Shaping an antibody Fv against an Enterobacterales AMP-binding protein

The binder covered a largely helical surface on an AMP-binding protein from Enterobacterales, where nonpolar patches lay among charged side chains and short loops. It was an antibody Fv, with chains VH and VL, each numbered sequentially here rather than by an antibody scheme. All structures and binding effects were computed, not measured, and may be mistaken.

Target sequence: AQLVMAPPDAHRDPEALQQLFARYKVTTTHFVPSMLAAFVAALDHPAAIACCASLRNVFCSGAALPTDLSRSWETLTRVPLHNL

Starting design: VH: DVQLQESGPSLVKPSQTLSLTCSVTGDSVSSNGYSWIRKFPGNRLEYMGYVSSGGSTYYNPSLKSRISITRDTSKNQYYLDLNSVTTEDTATYYCANRLLYYWGQGTLVTVSA VL: DIVLTQSPATLSVTPGNSVSLSCRASQSIDIFLHWYQQKSHESPRLLIKYASQSMSGIPSRFSGSGSGTDFTLSINSVETEDFGMYFCQQSYDRPKTFGGGTKLEIK

Here is the predicted structure of the unmutated complex.
């Protein structure tokens, strides 16, 4: 398993983060809610969602996590989202 | 709340470039990228494309490289350029966030000689 | 492009009655179907995302169902404020596409 922390600029280019997850087969990562929202917005077709295939645990902290965002994440990826 | 407002000319002549601005105010931390959508007479909606906050773009193939979507993050503004317009480009143009959750009020652009 | 066919084109209803609006996709789009309301001179308003998930602040009389190719928006006990256009939109594949709309009008 490989832990990769999302870089500070991930919300500005979530497609780069998709490539990172696929290239390194990331299993565990962390978002703040605003970064998670930007990343979810970029999961807008099946090939993009497939970049999340290796993810197993995703953590979110740093601000209140909107329920709608949590539902969208789990609907699209079927990966557990852990609110810290 | 995020608010979006379209601005630009309401009348464009055929063969010219249609240029619109989307001004974004409110919560800029949730900048997911922004999309352009247009609604033709007769209620047909067409997704035109987006620009991400990092500058990546996607354009609907139906627009065949006539389209350019750009941004100026220092002004929180997002731009649509549509080249070589015809009367068939007459529509109400909307900007929206990338997921299409929040839409601007729309601006009617008429293409006429 | 994925084609979304909405029916009926126009639906006349007396307030208080319930209605169902149909959206059919030209191929399976799983649950990646979203419903919008657009009243005269207003922007589209997202009601339901991912077939059945109501957006915050949407009255409970609105509900969505379906998966694959057949989707339904249900409005229980239509109110006068509900009249307007309704569009479905898919996010399964690029480009995003919209249905042709259903006009909900007073009978």
């Amino acid at each position: 398993a490989q832990l990769v922390m999302a870089p500070p600029d991930a919300h500005r280019d979530p497609e780069a983060l998709q490539q990172l997850f696929a290239r390194y087969k990331v299993t565990t990562t962390h978002f703040v809610p605003s970064m998670l929202a930007a990343f979810v917005a970029a999961l807008d077709h099946p090939a993009a969602i497939a970049c999340c295939a290796s993810l197993r645990n995703v953590f979110c902290s740093g601000a209140a996590l909107p329920t709608d965002l949590s539902r969208s994440w789990e609907t699209l990826t079927r990966v557990p989202l852990h609110n810290l | 709340d995020v608010q979006l407002q379209e601005s630009g000319p309401s009348l464009v002549k055929p063969s010219q470039t249609l240029s619109l601005t989307c001004s974004v105010t409110g919560d800029s931390v949730s900048s997911n990228g922004y999309s352009w959508i247009r609604k033709f007479p007769g209620n047909r909606l067409e997704y035109m494309g987006y620009v991400s906050s990092g500058g990546s773009t996607y354009y609907n193939p139906s627009l065949k490289s006539r389209i350019s979507i750009t941004r100026d993050t220092s002004k929180n503004q997002y731009y649509l350029d549509l080249n070589s317009v015809t009367t068939e480009d007459t529509a109400t143009y909307y900007c929206a966030n990338r997921l299409l959750y929040y839409w601007g009020q729309g601006t009617l652009v008429t293409v006429s000689a | 492009d994925i084609v979304l066919t909405q029916s009926p084109a126009t639906l006349s209803v007396t307030p208080g009655n319930s209605v169902s609006l149909s959206c059919r996709a030209s191929q399976s789009i799983d649950i990646f179907l979203h419903w919008y309301q657009q009243k005269s001179h207003e922007s589209p308003r997202l009601l339901i995302k991912y077939a059945s998930q109501s957006m915050s602040g949407i009255p409970s009389r609105f509900s969505g169902s379906g998966s694959g190719t057949d989707f339904t928006l249900s409005i229980n006990s239509v109110e006068t404020e509900d009249f307007g256009m309704y569009f479905c939109q898919q996010s399964y594949d690029r480009p995003k596409t919209f249905g042709g709309g259903t006009k909900l009008e007073i009978k």

At the start, VH faced the target around R12, E15 and the helix carrying A38, A41 and A42. VL covered target D44 to I49 and the helix from R71 to L76. Each candidate was made from the best design so far and judged against it.

The first candidate carried VL Q53M in CDR-L2, where the glutamine lay against target R71 and hydrogen-bonded to T75. Compared with the starting design, it gave equivalent predicted binding and was not kept. Methionine still touched R71 but lost the hydrogen bond, suggesting that this bond was replaceable. Far away, VH V29 lost contact with target S34, as it also did in several later candidates.

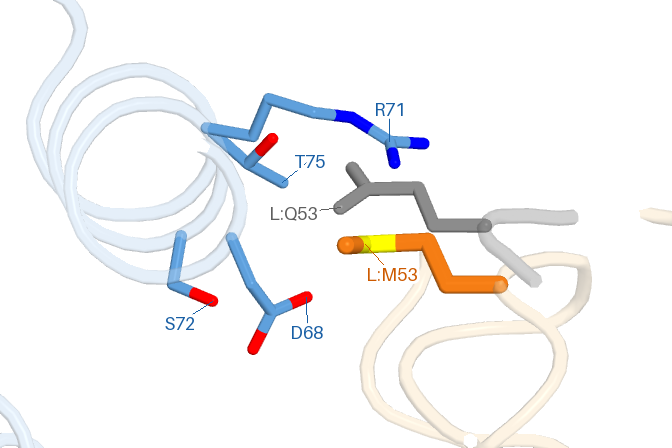
VL Q53M, with the old side chain in gray, the new one in orange, and target D68, R71, S72 and T75 in blue. Dashes in these pictures mark polar contacts in a single prediction; some don't hold up in repeat predictions, and the text doesn't count them.

VH R98Y replaced a CDR-H3 arginine that formed salt bridges with target E15 and D44 and rested on A41 and A42. The change weakened predicted binding, so arginine stayed. The complex could not be placed reliably, but a neutral, rigid ring probably could not substitute for a flexible, positive side chain between these acids.

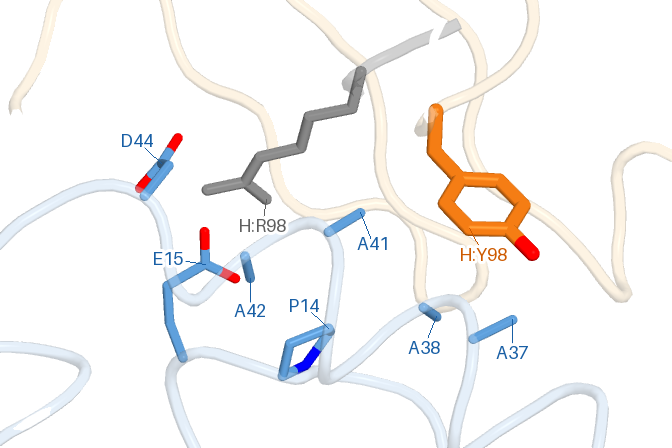
VH R98Y beside target E15, A41, A42 and D44.

VH N32D put a charge on a CDR-H1 residue that leaned on target A38. The model said the interface was about as strong as before, and the change was dropped. Aspartate, similar in shape to asparagine, kept that contact and apparently gained nothing from its charge.

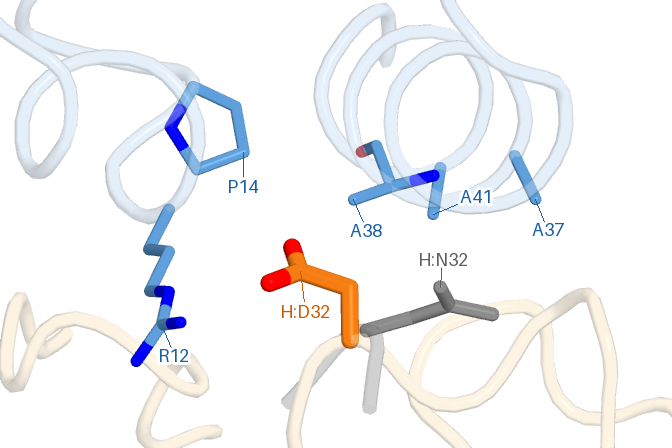
VH N32D near target R12, A37, A38 and A41.

VL Y92L exchanged the CDR-L3 ring lying against target P46 for a branched aliphatic side chain. Computed binding was comparable to that of the best design so far, so tyrosine remained. Leucine also covered P46, which suggested that this contact did not require an aromatic ring.

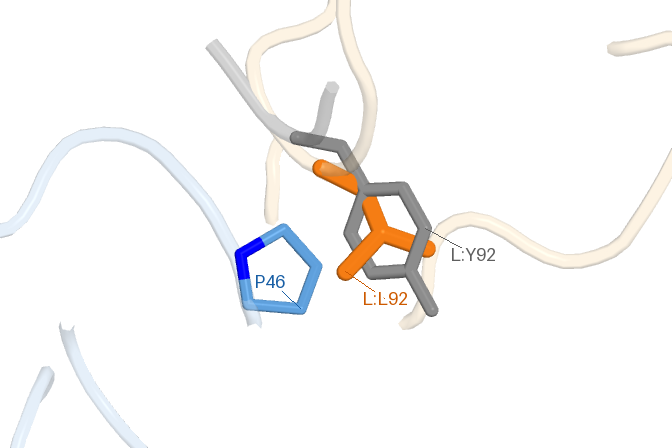
VL Y92L beside target P46.

VL R94V removed a CDR-L3 arginine that formed a salt bridge with target D44 and both touched and hydrogen-bonded to H45. It left predicted binding much as it was and was set aside. Valine made no lasting contact, while VL F32 picked up target P46. Perhaps VH R98 and VL K96, which also paired with D44, cushioned the loss.

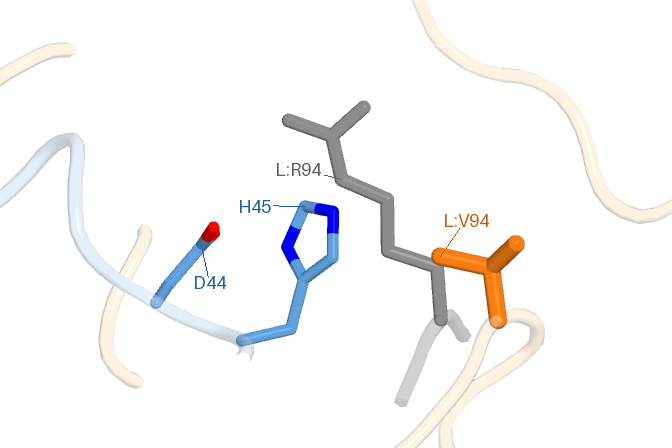
VL R94V beside target D44 and H45.

VH Y50L replaced a CDR-H2 tyrosine that hydrogen-bonded to target E15. According to the model, it strengthened the interface, and this became the best design so far. Leucine only grazed target D44, and the backbone hydrogen bond between VH G54 and target R12 disappeared. These contacts did not explain the gain, though a smaller side chain may have eased crowding near the acids.

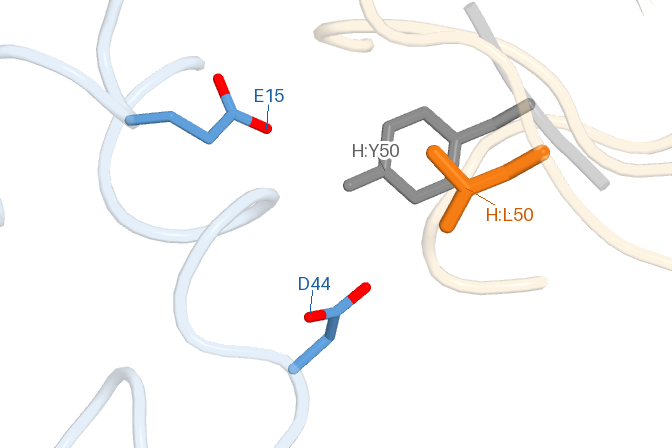
VH Y50L near target E15 and D44.

On that background, VL R94L replaced the arginine that still paired with target D44 and lay against H45. It produced looser predicted binding and was discarded. Leucine just brushed H45, and added contacts from VH S53 and G54 around target H11 and R12 evidently did not compensate. Since valine had been tolerated, the lost salt bridge was not a full explanation: either it mattered more after VH Y50L, or leucine fitted less well.

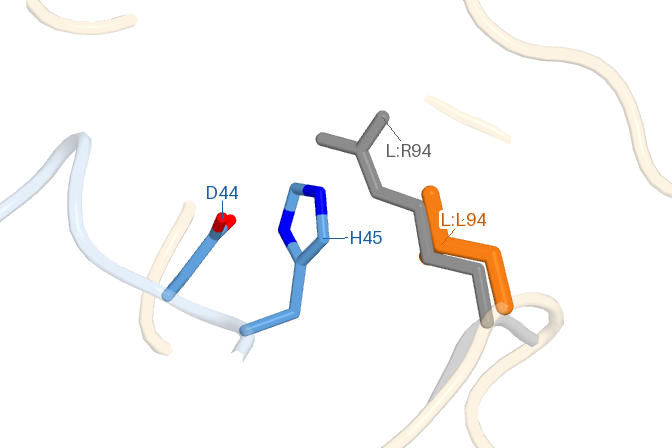
VL R94L beside target D44 and H45.

VH S30I enlarged a CDR-H1 serine that skimmed target S34, A37 and A38. Modelled binding was essentially unchanged, and serine was retained. Isoleucine made only glancing contact with target A37 and A41, probably burying too little surface to matter.

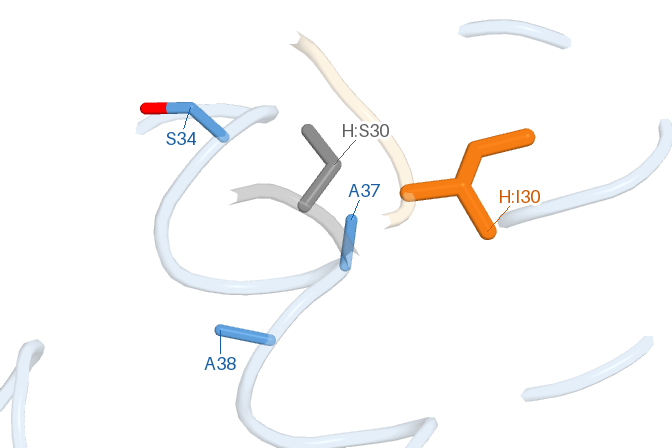
VH S30I near target S34, A37 and A38.

The next candidate combined VH R98K with VL R94Y. Both arginines paired with target D44, with VH R98 also reaching E15 and A42 and VL R94 touching H45. The model said the pair greatly weakened the interface, and neither change was kept. No dependable binding arrangement emerged. Disturbing both arginines may have undone the charged network around D44, but neither change was tested alone.

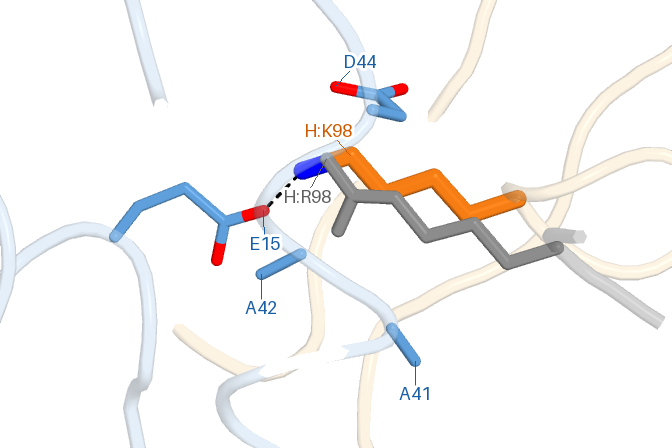
VH R98K beside target E15, A41, A42 and D44.

VH S52H placed a ring where a small CDR-H2 serine lightly touched target E15. Compared with the best design so far, it produced far looser predicted binding and was rejected. Its placement was too uncertain to read contacts from, although histidine may simply have been too bulky beside target R12 to E15.

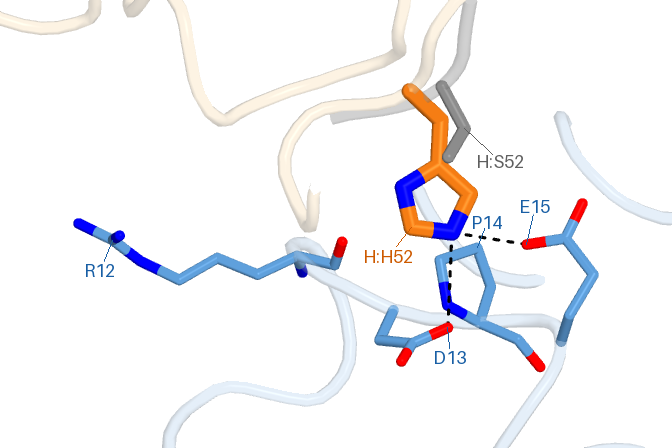
VH S52H near target R12, D13, P14 and E15.

VL S91R lengthened a CDR-L3 serine that scarcely reached target D44 and H45. It strengthened predicted binding and was carried forward. Arginine hydrogen-bonded to the backbone of target L43 and lay against L76, while new contacts joined VH R98 to target A41, VL Y50 to S72, and VL D93 to P46. Its reach probably helped, filling space and bringing a hydrogen-bond donor to a backbone carbonyl.

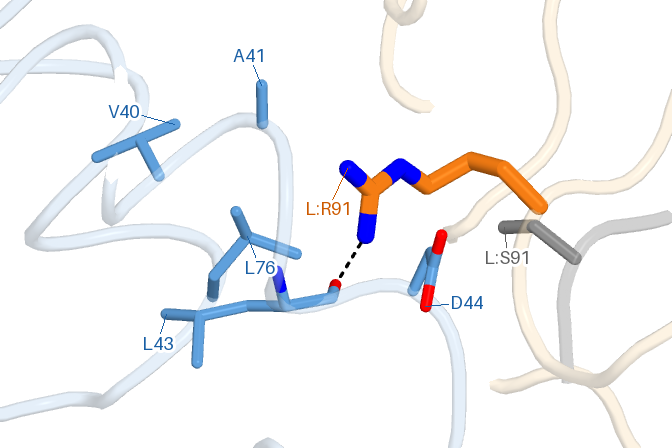
VL S91R among target V40, A41, L43, D44 and L76.

VL I31T made a CDR-L1 residue resting on target T75 smaller and more polar. The model indicated a stronger interface, so threonine joined the best design so far. It made only faint contact with T75, leaving the gain unexplained by contacts. A polar side chain might better suit a partly exposed position.

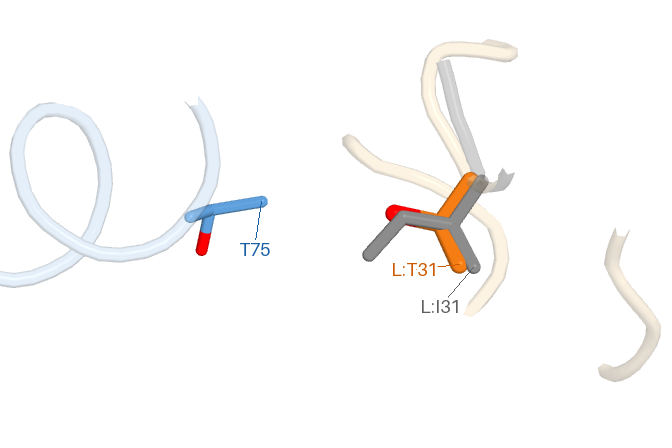
VL I31T beside target T75.

VL Q53E introduced an acid where glutamine still touched target R71 and hydrogen-bonded to T75. Computed binding was looser, and the change was not adopted. Glutamate stayed against R71 and formed a salt bridge with it, but lost the T75 bond. Methionine had lost that bond harmlessly, so the charge was the likelier problem, perhaps through the cost of shedding water or repulsion from nearby target D68.

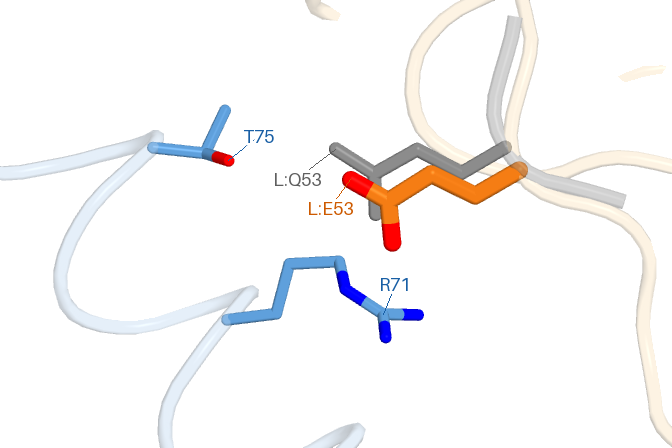
VL Q53E beside target R71 and T75.

Another candidate paired VH Y34W with VL Q53W. The CDR-H1 tyrosine had no persistent target contact, whereas the glutamine met target R71 and T75. Together the changes strengthened predicted binding, and both were kept. VL W53 spread across target R71, S72 and T75, while VH W34 still made no stable contact. VH S52 gained a hydrogen bond to target E15, and VL F32 lost touch with I49. The broad ring on the helix was a plausible cause, but VH W34 could have helped indirectly, and their effects were not separated.

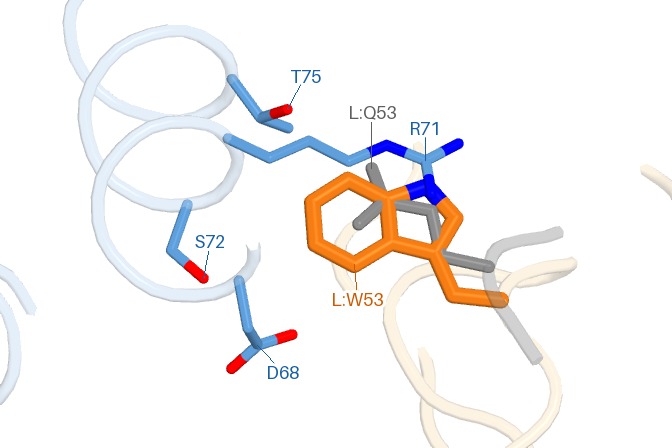
VL Q53W beside target D68, R71, S72 and T75.

VL D30Y and VL Y92H were then tried together. The CDR-L1 aspartate formed a salt bridge with target R78, and the CDR-L3 tyrosine covered P46. The model said the interface was much weaker, so both were dropped. The complex could not be positioned with confidence. Losing the charge pair, setting a more polar ring against proline, or both could have been responsible.

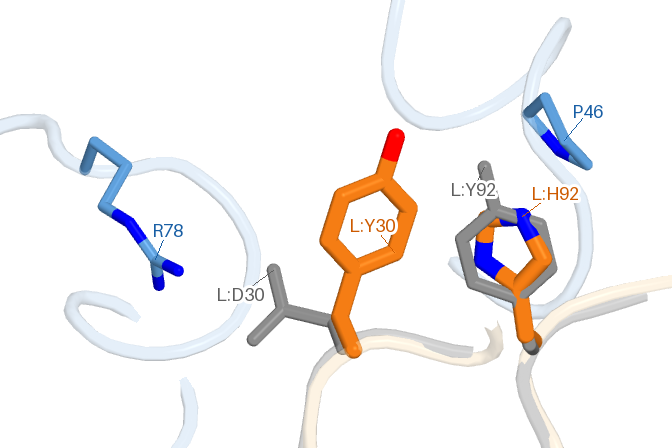
VL D30Y and VL Y92H, laid onto the earlier design's pose, near target R78 and P46.

The overall best design carried VH Y34W and Y50L with VL I31T, Q53W and S91R. Its predicted binding was far better than that of the starting design, and its interface was modelled with confidence.

Final design: VH: DVQLQESGPSLVKPSQTLSLTCSVTGDSVSSNGWSWIRKFPGNRLEYMGLVSSGGSTYYNPSLKSRISITRDTSKNQYYLDLNSVTTEDTATYYCANRLLYYWGQGTLVTVSA VL: DIVLTQSPATLSVTPGNSVSLSCRASQSIDTFLHWYQQKSHESPRLLIKYASWSMSGIPSRFSGSGSGTDFTLSINSVETEDFGMYFCQQRYDRPKTFGGGTKLEIK

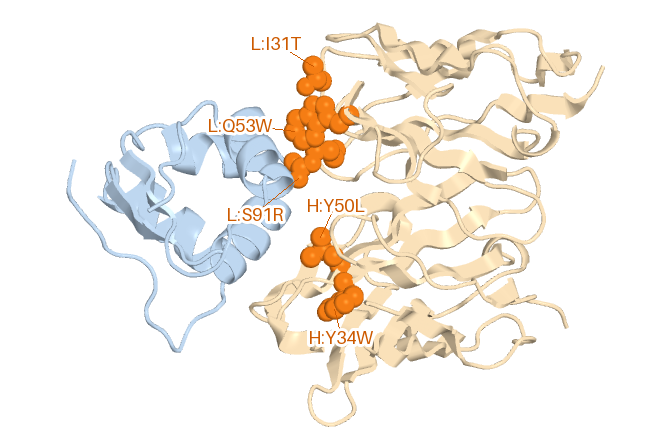
The whole final complex, with the target in pale blue, the binder in pale orange, and side chains that differ from the start as orange spheres.

For this target, the predictions favored positive side chains around the acids: VH R98 spanning target E15 and D44, with VL R94 and K96 also meeting D44. They favored a long hydrogen-bond donor at VL 91, where arginine reached the backbone of target L43. Along target R71 to L76, the best design laid the aromatic rings of VL F32, Y50 and W53, flanked by salt bridges from VL K49 to target D68 and from VL D30 to target R78. Small residues at VH 52 to 54 hydrogen-bonded to target E15 and the R12 backbone, and either tyrosine or leucine at VL 92 covered target P46. Less bulk was preferred at VH 50 and VL 31, in the form of leucine and threonine.

The predictions argued against tyrosine at VH 98, histidine at VH 52, glutamate at VL 53 and, with VH L50 present, leucine at VL 94. They also disfavored VH R98K combined with VL R94Y, and VL D30Y combined with VL Y92H.